Q: The target is CD276 antigen-like isoform X1 from Latimeria chalumnae.

Target sequence: MVGIKASVPVTVFLLLGWSWSFPPVLSAPYTDPQLNISRDGGRISGNCESRGGYPEGRMVWHLRNSTELNHSANTTAQVNSEGLFDITSVVNVSISQDSEICCTVSSAALIQNKTTCLITAKVTDG

Starting nanobody, numbered sequentially: QVQLQESGGGLVQAGGSLRLSCAASGSSIRNLEAGWYRQAPGKQREFVAISFRERANYAGSVKGRFTISRDNAKNTVYLQMNSLEPEDTAVYYCNVFKSQTDYWGQGTQVTVSA

Here is the predicted structure of the unmutated complex.
């Protein structure tokens, strides 16, 4: 438990301790995934980035319909200067139909996953 | 790099209890996600429970019967399984996630007889 240093009397500390009913959990939420994709015919190249989270999270590529694309992805995580994780993933897939491609970051410390999706029909051809 | 060894499996009658242990080495699990999965014959491996620090999540089929816990001093994660049913019969695998890699133990067999 990392606490804030305080100079308080023992009696005041006990009263303040009463109002602190939760132990803190060391976690930090990831930013919403920053998703960029480019299209060259039937090939989609994607980059997804999410920053400042803790603990180390997972990053998963998928279609809106939940078809997983991770087999075509390369994901790395780096510890930043604040001791938090920045996660980056690149994907290359062959998808000829217009599709909605999503990147999701998640961890056990996050109550909800964070997902960003882009529709391939709106992507500028590279 | 992370090595995991499960223990505590065995044969138990329906309604009984077992406690599984997973001893980790090669890295502290204090700040890592750690959990349990299981695989019944002919089925895909399925999620059972996962923990991080004081938080825990469970599959719906085991909620209220199973409790995940950890002892960071022993670098060990536990699965207390109560009110066991024949449908809980499976090989139970310990999992730790570190550096974008899932680490798995060898598995421990749990068999629940009617």
């Amino acid at each position: 438990m990392v606490g804030i240093k305080a100079s308080v009397p023992v009696t005041v500390f006990l009263l303040l301790g009463w109002s602190w009913s939760f132990p803190p959990v060391l976690s930090a939420p990831y930013t919403d995934p920053q998703l960029n994709i480019s299209r060259d015919g039937g090939r989609i190249s994607g980059n997804c980035e999410s920053r400042g989270g803790y603990p180390e999270g997972r990053m998963v590529w998928h279609l809106r319909n939940s078809t997983e694309l991770n087999h075509s992805a390369n994901t790395t995580a780096q510890v930043n200067s604040e001791g938090l994780f920045d996660i980056t993933s690149v994907v290359n897939v062959s998808i000829s139909q217009d599709s909605e491609i999503c990147c999701t970051v998640s961890s056990a410390a996050l109550i909800q996953n964070k997902t960003t999706c882009l529709i391939t029909a709106k992507v500028t051809d590279g | 790099q992370v090595q995991l060894q499960e223990s505590g499996g065995g044969l138990v009658q329906a309604g009984g209890s077992l406690r599984l242990s997973c001893a980790a080495s090669g890295s502290s699990i204090r700040n890592l996600e750690a959990g349990w999965y299981r695989q019944a014959p002919g089925k895909q491996r399925e999620f059972v429970a996962i923990s991080f620090r004081e938080r825990a999540n469970y599959a719906g089929s085991v909620k209220g019967r199973f409790t995940i816990s950890r002892d960071n001093a022993k670098n060990t994660v536990y699965l207390q399984m109560n009110s066991l049913e024949p449908e809980d019969t499976a090989v139970y695998y310990c999992n730790v996630f570190k550096s974008q890699t899932d680490y798995w133990g060898q598995g421990t067999q749990v068999t629940v007889s009617a």

A: Nothing here is measured in a lab: the structures are predicted, and each outcome reflects a model's rating of the interface.

Q: What happens with nanobody mutations Glu33 to Leu, Phe97 to Tyr and Ser99 to Tyr?

A: Predicted binding is far weaker, with no reliable placement. In the starting design, Glu33 in CDR1 hydrogen-bonds to the backbone of target Ala108. In CDR3, Phe97 rests against target Glu56, Gly57 and Arg58, and the backbone of Ser99 bonds to Glu56. Leucine cannot make the Glu33 bond, and the tyrosines may crowd the site.

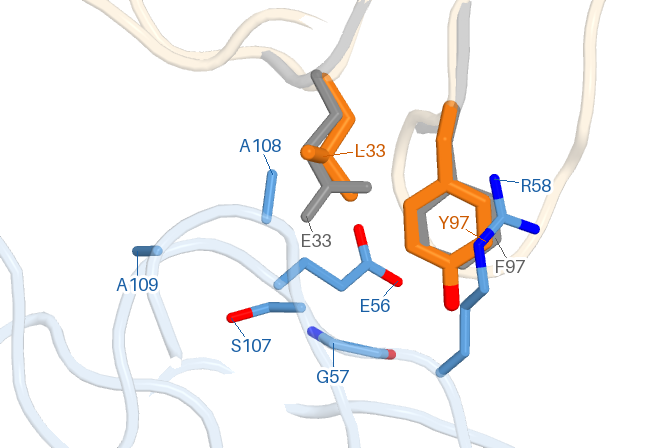
Glu33 to Leu and Phe97 to Tyr, overlaid on the earlier pose near target Glu56, Arg58 and Ala108, with old side chains gray, new ones orange and target residues blue. Each close-up shows one of several predicted models, with close polar atoms joined by dashes; some don't hold up in repeat predictions, and the text doesn't count them.

Q: And Arg55 to Val, Ser99 to Arg and Asp102 to Pro?

A: This mutant scores below the start. Proline removes the salt bridge from Asp102 in CDR3 to target Arg58, and Arg99 only grazes target Glu56, losing the backbone bond. Either loss could matter. Val55 in CDR2 just brushes target Ala109, as arginine does.

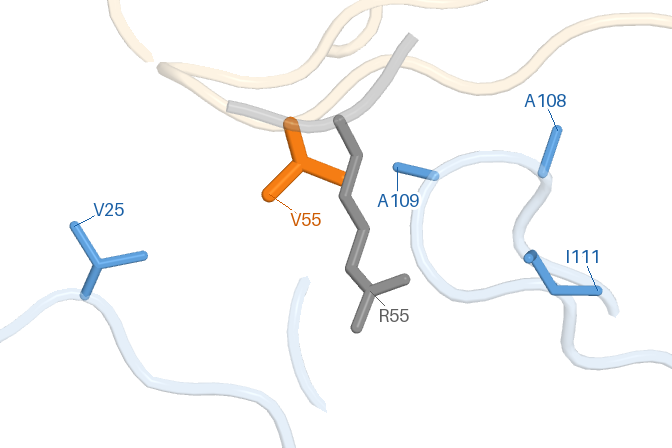
Arg55 to Val near target Val25, Ala108 and Ala109.

Q: What about Glu33 to Asn, Ser99 to Phe and Asp102 to Asn?

A: The calculation strongly disfavors them and finds no dependable arrangement. Neutral Asn102 cannot form a salt bridge with target Arg58, Asn33 may be too short to reach the backbone of target Ala108, and Phe99 adds bulk beside target Glu56.

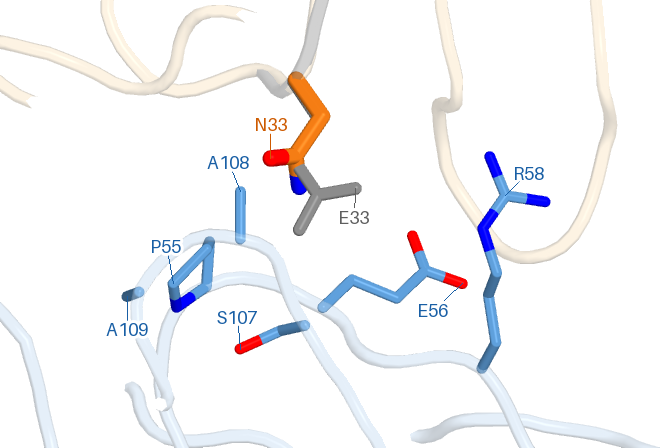
Glu33 to Asn, overlaid on the earlier pose near target Arg58 and Ala108.

Q: How do Arg30 to Ile, Arg55 to Leu and Ser99 to Gly fare?

A: The modelled interaction gets stronger, and this mutant becomes the working design. Leu55 packs against target Leu26, a plausible hydrophobic gain over an arginine that hardly reaches the target. Gly99 keeps the backbone bond to target Glu56, which needs no side chain. Position 30 has no lasting contact either way. The nanobody's Glu33 and Glu54 gain packing on target Pro55 and Leu26 respectively, while its Phe52 leaves target Ala109. No single mutation can take the credit.

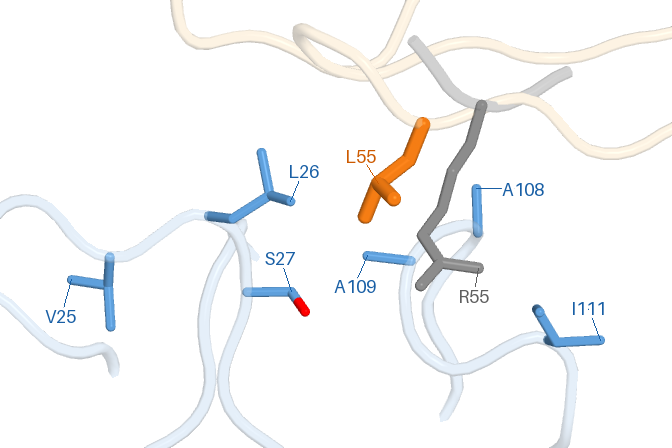
Arg55 to Leu near target Val25, Leu26 and Ala109.

Q: From there, what about Asn31 to Asp, Gly99 to Ala and Asp102 to Leu?

A: Predicted binding is weaker. Ala99 preserves the bond to target Glu56, but Leu102 only skims target Arg58, making the lost salt bridge a likely cost. Asp31 in CDR1 also gives up a faint contact with target Tyr54.

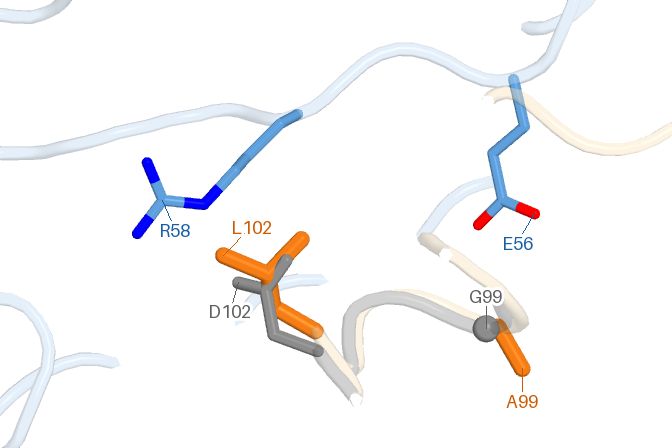
Gly99 to Ala and Asp102 to Leu beside target Glu56 and Arg58.

Q: And Lys98 to Arg, Gly99 to Thr and Asp102 to Leu?

A: The mutant scores far below the working design. Arg98 grazes target Glu56 as lysine does, and Thr99 keeps the backbone bond. Leu102 packs against target Arg58 but cannot pair with its charge. The nanobody's Glu33 also loses the salt bridge it has with Arg58 in the working design, and its Glu54 leaves target Leu26. Packing seems a poor substitute for charge pairing here.

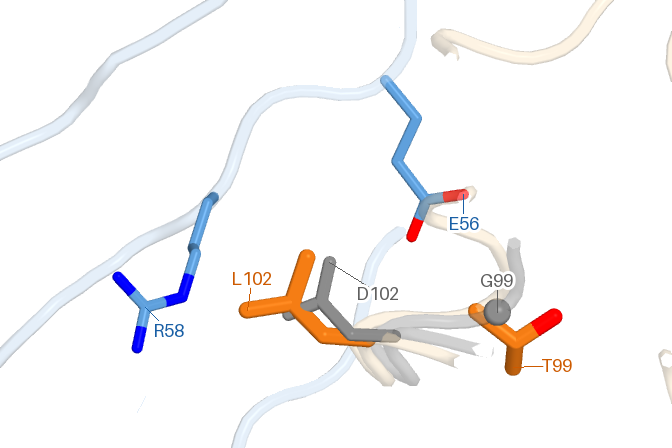
Gly99 to Thr and Asp102 to Leu beside target Glu56 and Arg58.

Q: What do Phe97 to Glu, Gln100 to Thr and Asp102 to Tyr do?

A: The modelled interaction gets much weaker, and no convincing pose emerges. Gln100 in CDR3 normally hydrogen-bonds to target Glu56 through both backbone and side chain, bonds to the backbone of target Gly57, and lies against the strand carrying target Thr75, Thr76 and Ala77. Threonine is probably too short to do all that. The Phe97 ring and Asp102 charge disappear too.

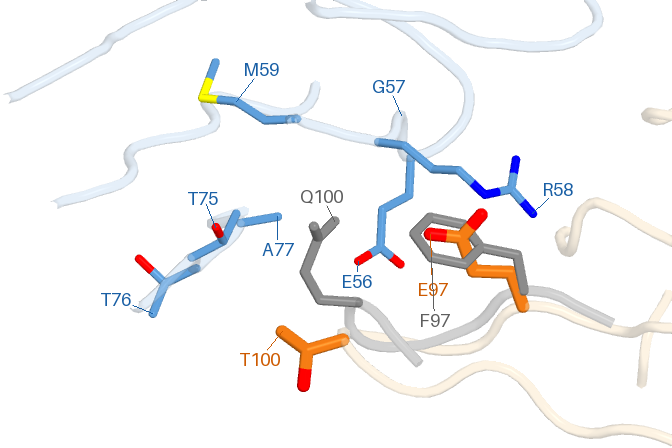
Gln100 to Thr and Phe97 to Glu, overlaid on the earlier pose near target Glu56, Arg58 and Thr76.

Q: How about Asn31 to Tyr, Phe52 to Ile and Leu55 to Thr?

A: These are disfavored by the calculation. In CDR2, Ile52 keeps target Pro55 but trades Tyr54 for Ala109. The smaller, more polar Thr55 loses target Leu26 and only brushes Ala109, while Tyr31 still just grazes target Tyr54. The nanobody's Arg53 replaces its Glu54 against target Leu26, and its Glu33 loses packing on target Pro55 and a hydrogen bond to Ser107. Poorer hydrophobic packing may be responsible.

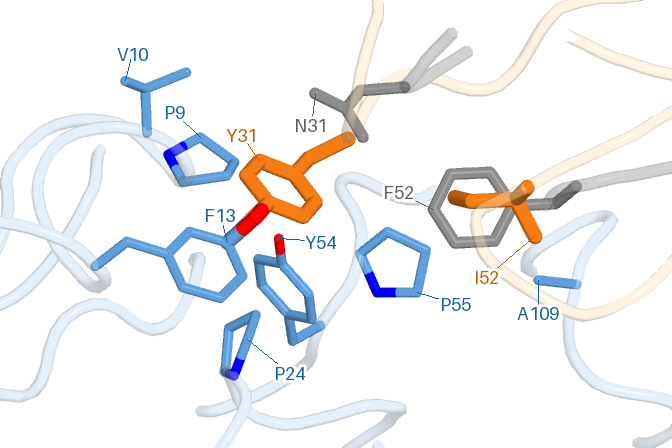
Phe52 to Ile and Asn31 to Tyr near target Tyr54, Pro55 and Ala109.

Q: What comes of Ser28 to Thr, Ile50 to Ser and Asn57 to Asp?

A: Predicted binding is stronger, so these carry forward into the working design. None of the new residues holds a lasting contact: Ser50 gives up packing on target Ala108, Asp57 drops light contacts with target Ala108 and Ile111, and position 28 has none to lose. The nanobody shifts, and its Phe52 settles against Ala108, perhaps using room left by isoleucine. Its Glu33 loses target Pro55 and Ser107, and its Glu54 loses target Leu26. The contacts do not clearly explain the gain.

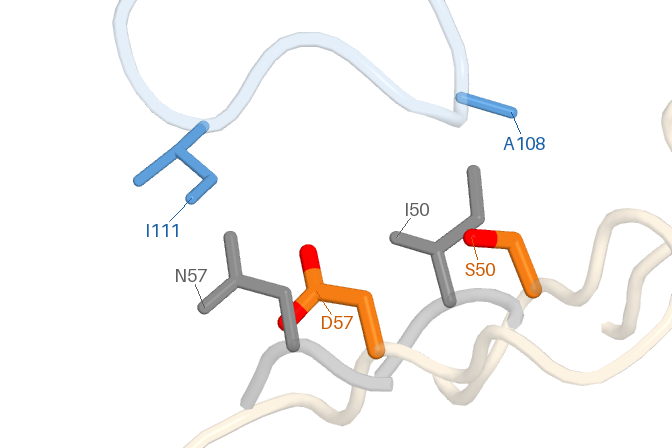
Asn57 to Asp and Ile50 to Ser near target Ala108 and Ile111.

Q: What about Asn31 to Asp, Phe52 to Leu and Gln100 to Asp?

A: The calculation strongly disfavors this mutant and cannot place it reliably. Asp100 lacks glutamine's side-chain hydrogen-bond donor and may be repelled by target Glu56. Leu52 removes the ring resting on target Pro55 and Ala108, while position 31 has only slight contact to lose.

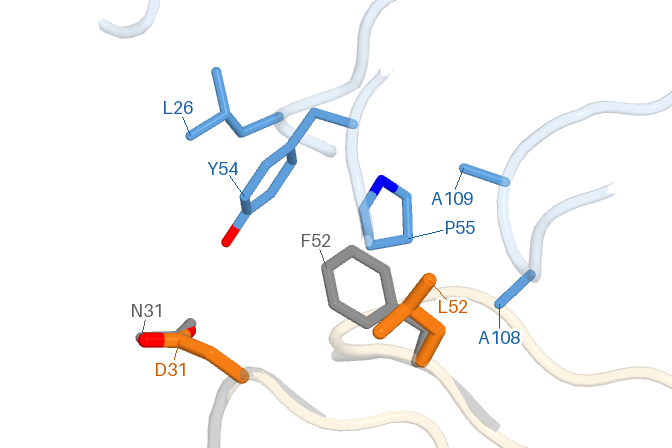
Phe52 to Leu and Asn31 to Asp, overlaid on the earlier pose near target Tyr54, Pro55 and Ala108.

Q: And Glu54 to Leu, Leu55 to Phe and Gly99 to Thr?

A: The modelled interaction gets weaker. Leu55 by now packs against target Val25 and Ala109, and phenylalanine keeps only Ala109, suggesting a poorer fit. Leu54 loses a faint contact with target Pro24, while Thr99 retains the backbone bond to target Glu56.

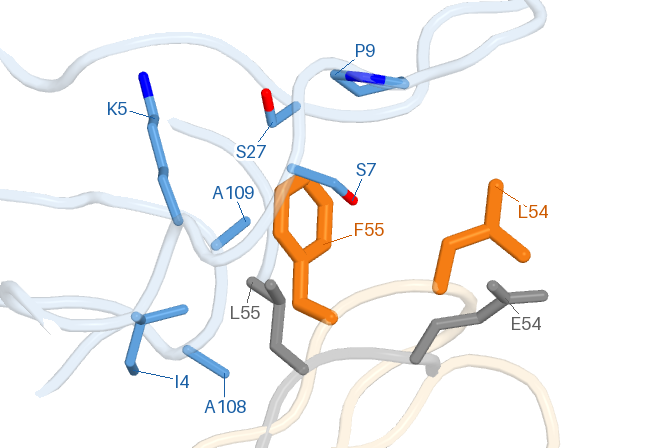
Leu55 to Phe and Glu54 to Leu near target Ala108 and Ala109.

Q: How do Leu55 to Tyr, Phe97 to Lys and Gly99 to His compare?

A: They score far below the working design, with no trustworthy pose. Lys97 puts a positive charge where a ring lies against target Arg58. Tyr55 may fit poorly by target Val25 and Ala109, and His99 may crowd target Glu56.

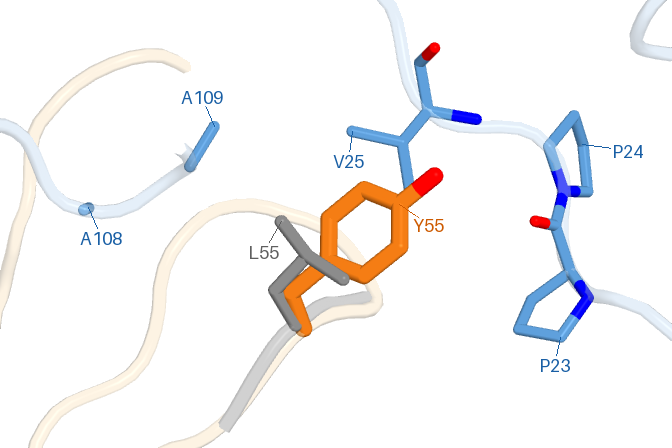
Leu55 to Tyr, overlaid on the earlier pose near target Val25 and Ala109.

Q: What happens with Phe97 to Glu, Gly99 to Arg and Gln100 to Lys?

A: Predicted binding is much weaker, and the placement is uncertain. The new charges could in principle pair with target Arg58 and Glu56, but they cost the Phe97 ring and the Gln100 amide. Shape and hydrogen-bond geometry probably matter more than added charge here.

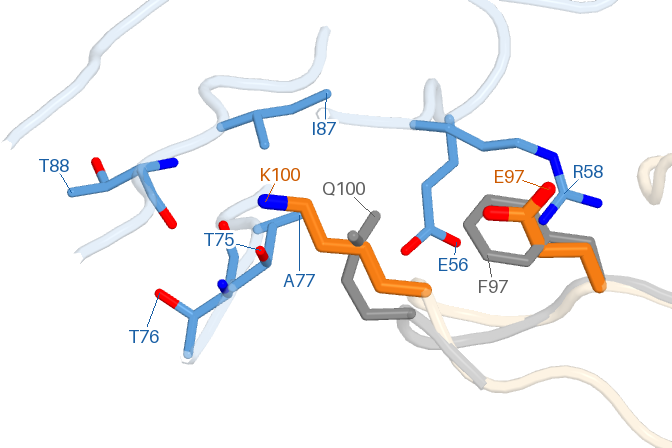
Gln100 to Lys and Phe97 to Glu, overlaid on the earlier pose near target Glu56, Arg58 and Thr76.

Q: What about Ser50 to Ile, Phe52 to His and Leu55 to Arg?

A: This mutant scores far below the working design. Ile50 regains target Ala108, while His52 keeps target Pro55 but swaps Ala108 for Ala109. Arg55 exchanges packing on target Val25 and Ala109 for a hydrogen bond to the Ala109 backbone. These nonpolar target residues seem to suit hydrophobic partners better.

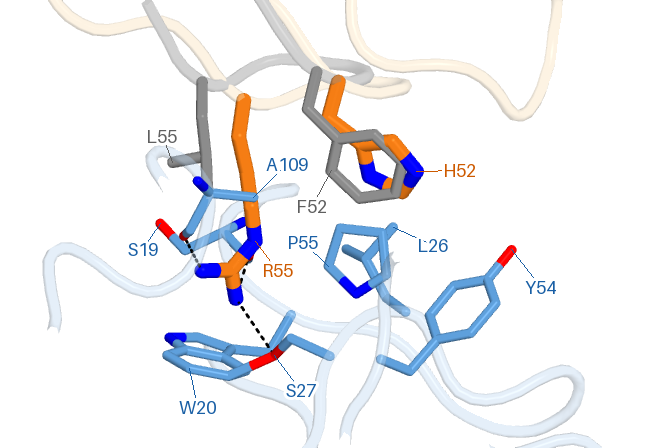
Phe52 to His and Leu55 to Arg near target Leu26, Pro55 and Ala109.

Q: And Glu54 to Asn, Gly99 to Phe and Asp102 to Glu?

A: The modelled interaction gets far weaker, without a credible pose. Glu102 keeps its charge, though its extra length might disturb the pairing with target Arg58, and position 54 only grazes target Pro24. The bulk of Phe99 beside target Glu56 is a likely suspect.

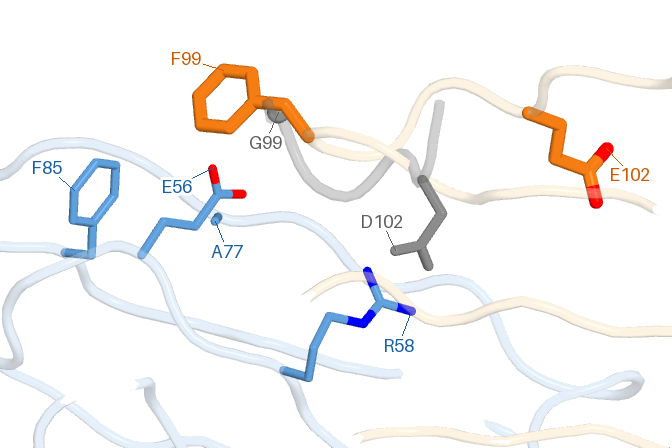
Gly99 to Phe and Asp102 to Glu, overlaid on the earlier pose near target Glu56, Arg58 and Ala77.

Q: How do Glu54 to Leu, Asn95 to Trp and Gly99 to Met fare?

A: They are heavily disfavored by the calculation. Met99 keeps the bond to target Glu56 and adds packing on target Ala77, but the nanobody shifts and its Glu33 loses the salt bridge to target Arg58. Trp95 in CDR3 only brushes Arg58, as asparagine does, and Leu54 drops target Pro24. The added bulk may push the interface out of alignment.

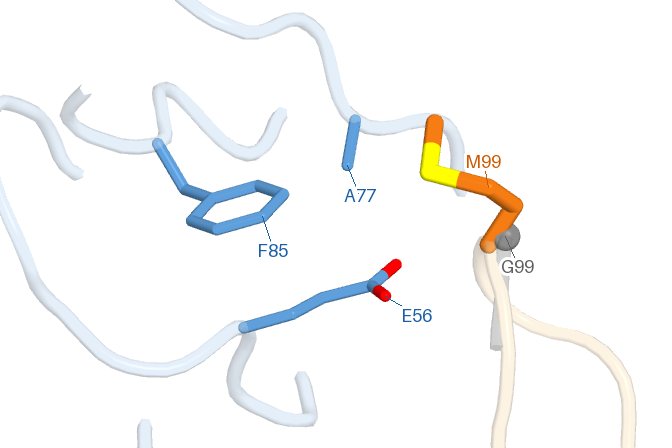
Gly99 to Met near target Glu56, Ala77 and Phe85.

Q: Which design is best overall?

A: The working design, which carries Ser28 to Thr, Arg30 to Ile, Ile50 to Ser, Arg55 to Leu, Asn57 to Asp and Ser99 to Gly. It scores far above the start, with a moderately confident predicted interface.

Final sequence: QVQLQESGGGLVQAGGSLRLSCAASGSTIINLEAGWYRQAPGKQREFVASSFRELADYAGSVKGRFTISRDNAKNTVYLQMNSLEPEDTAVYYCNVFKGQTDYWGQGTQVTVSA

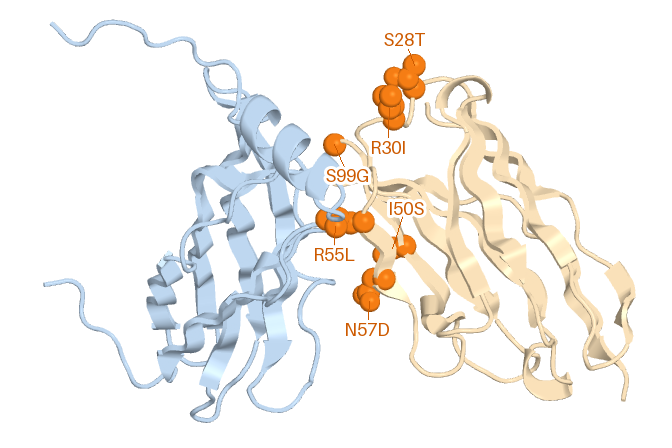
The final complex, with the target pale blue, the nanobody pale orange and side chains that differ from the start as orange spheres.

Q: What does this target want from a binder?

A: The predictions favor a CDR3 fitted around target Glu56, Gly57 and Arg58: an aromatic ring at Phe97, a backbone bond from Gly99, and a neutral amide at Gln100, which also rests on the Thr75 to Ala77 strand. They favor acidic Glu33 and Asp102 paired with target Arg58. In CDR2, they favor hydrophobic Phe52 against target Pro55 and Ala108, and Leu55 against target Val25 and Ala109, with a small residue at nanobody position 50.

They disfavor mutants with bulk at nanobody position 99, new charges at 97 or 100, no acid at 33 or 102, or polar or aromatic replacements for Leu55. Because the mutations come in groups, each preference remains an inference.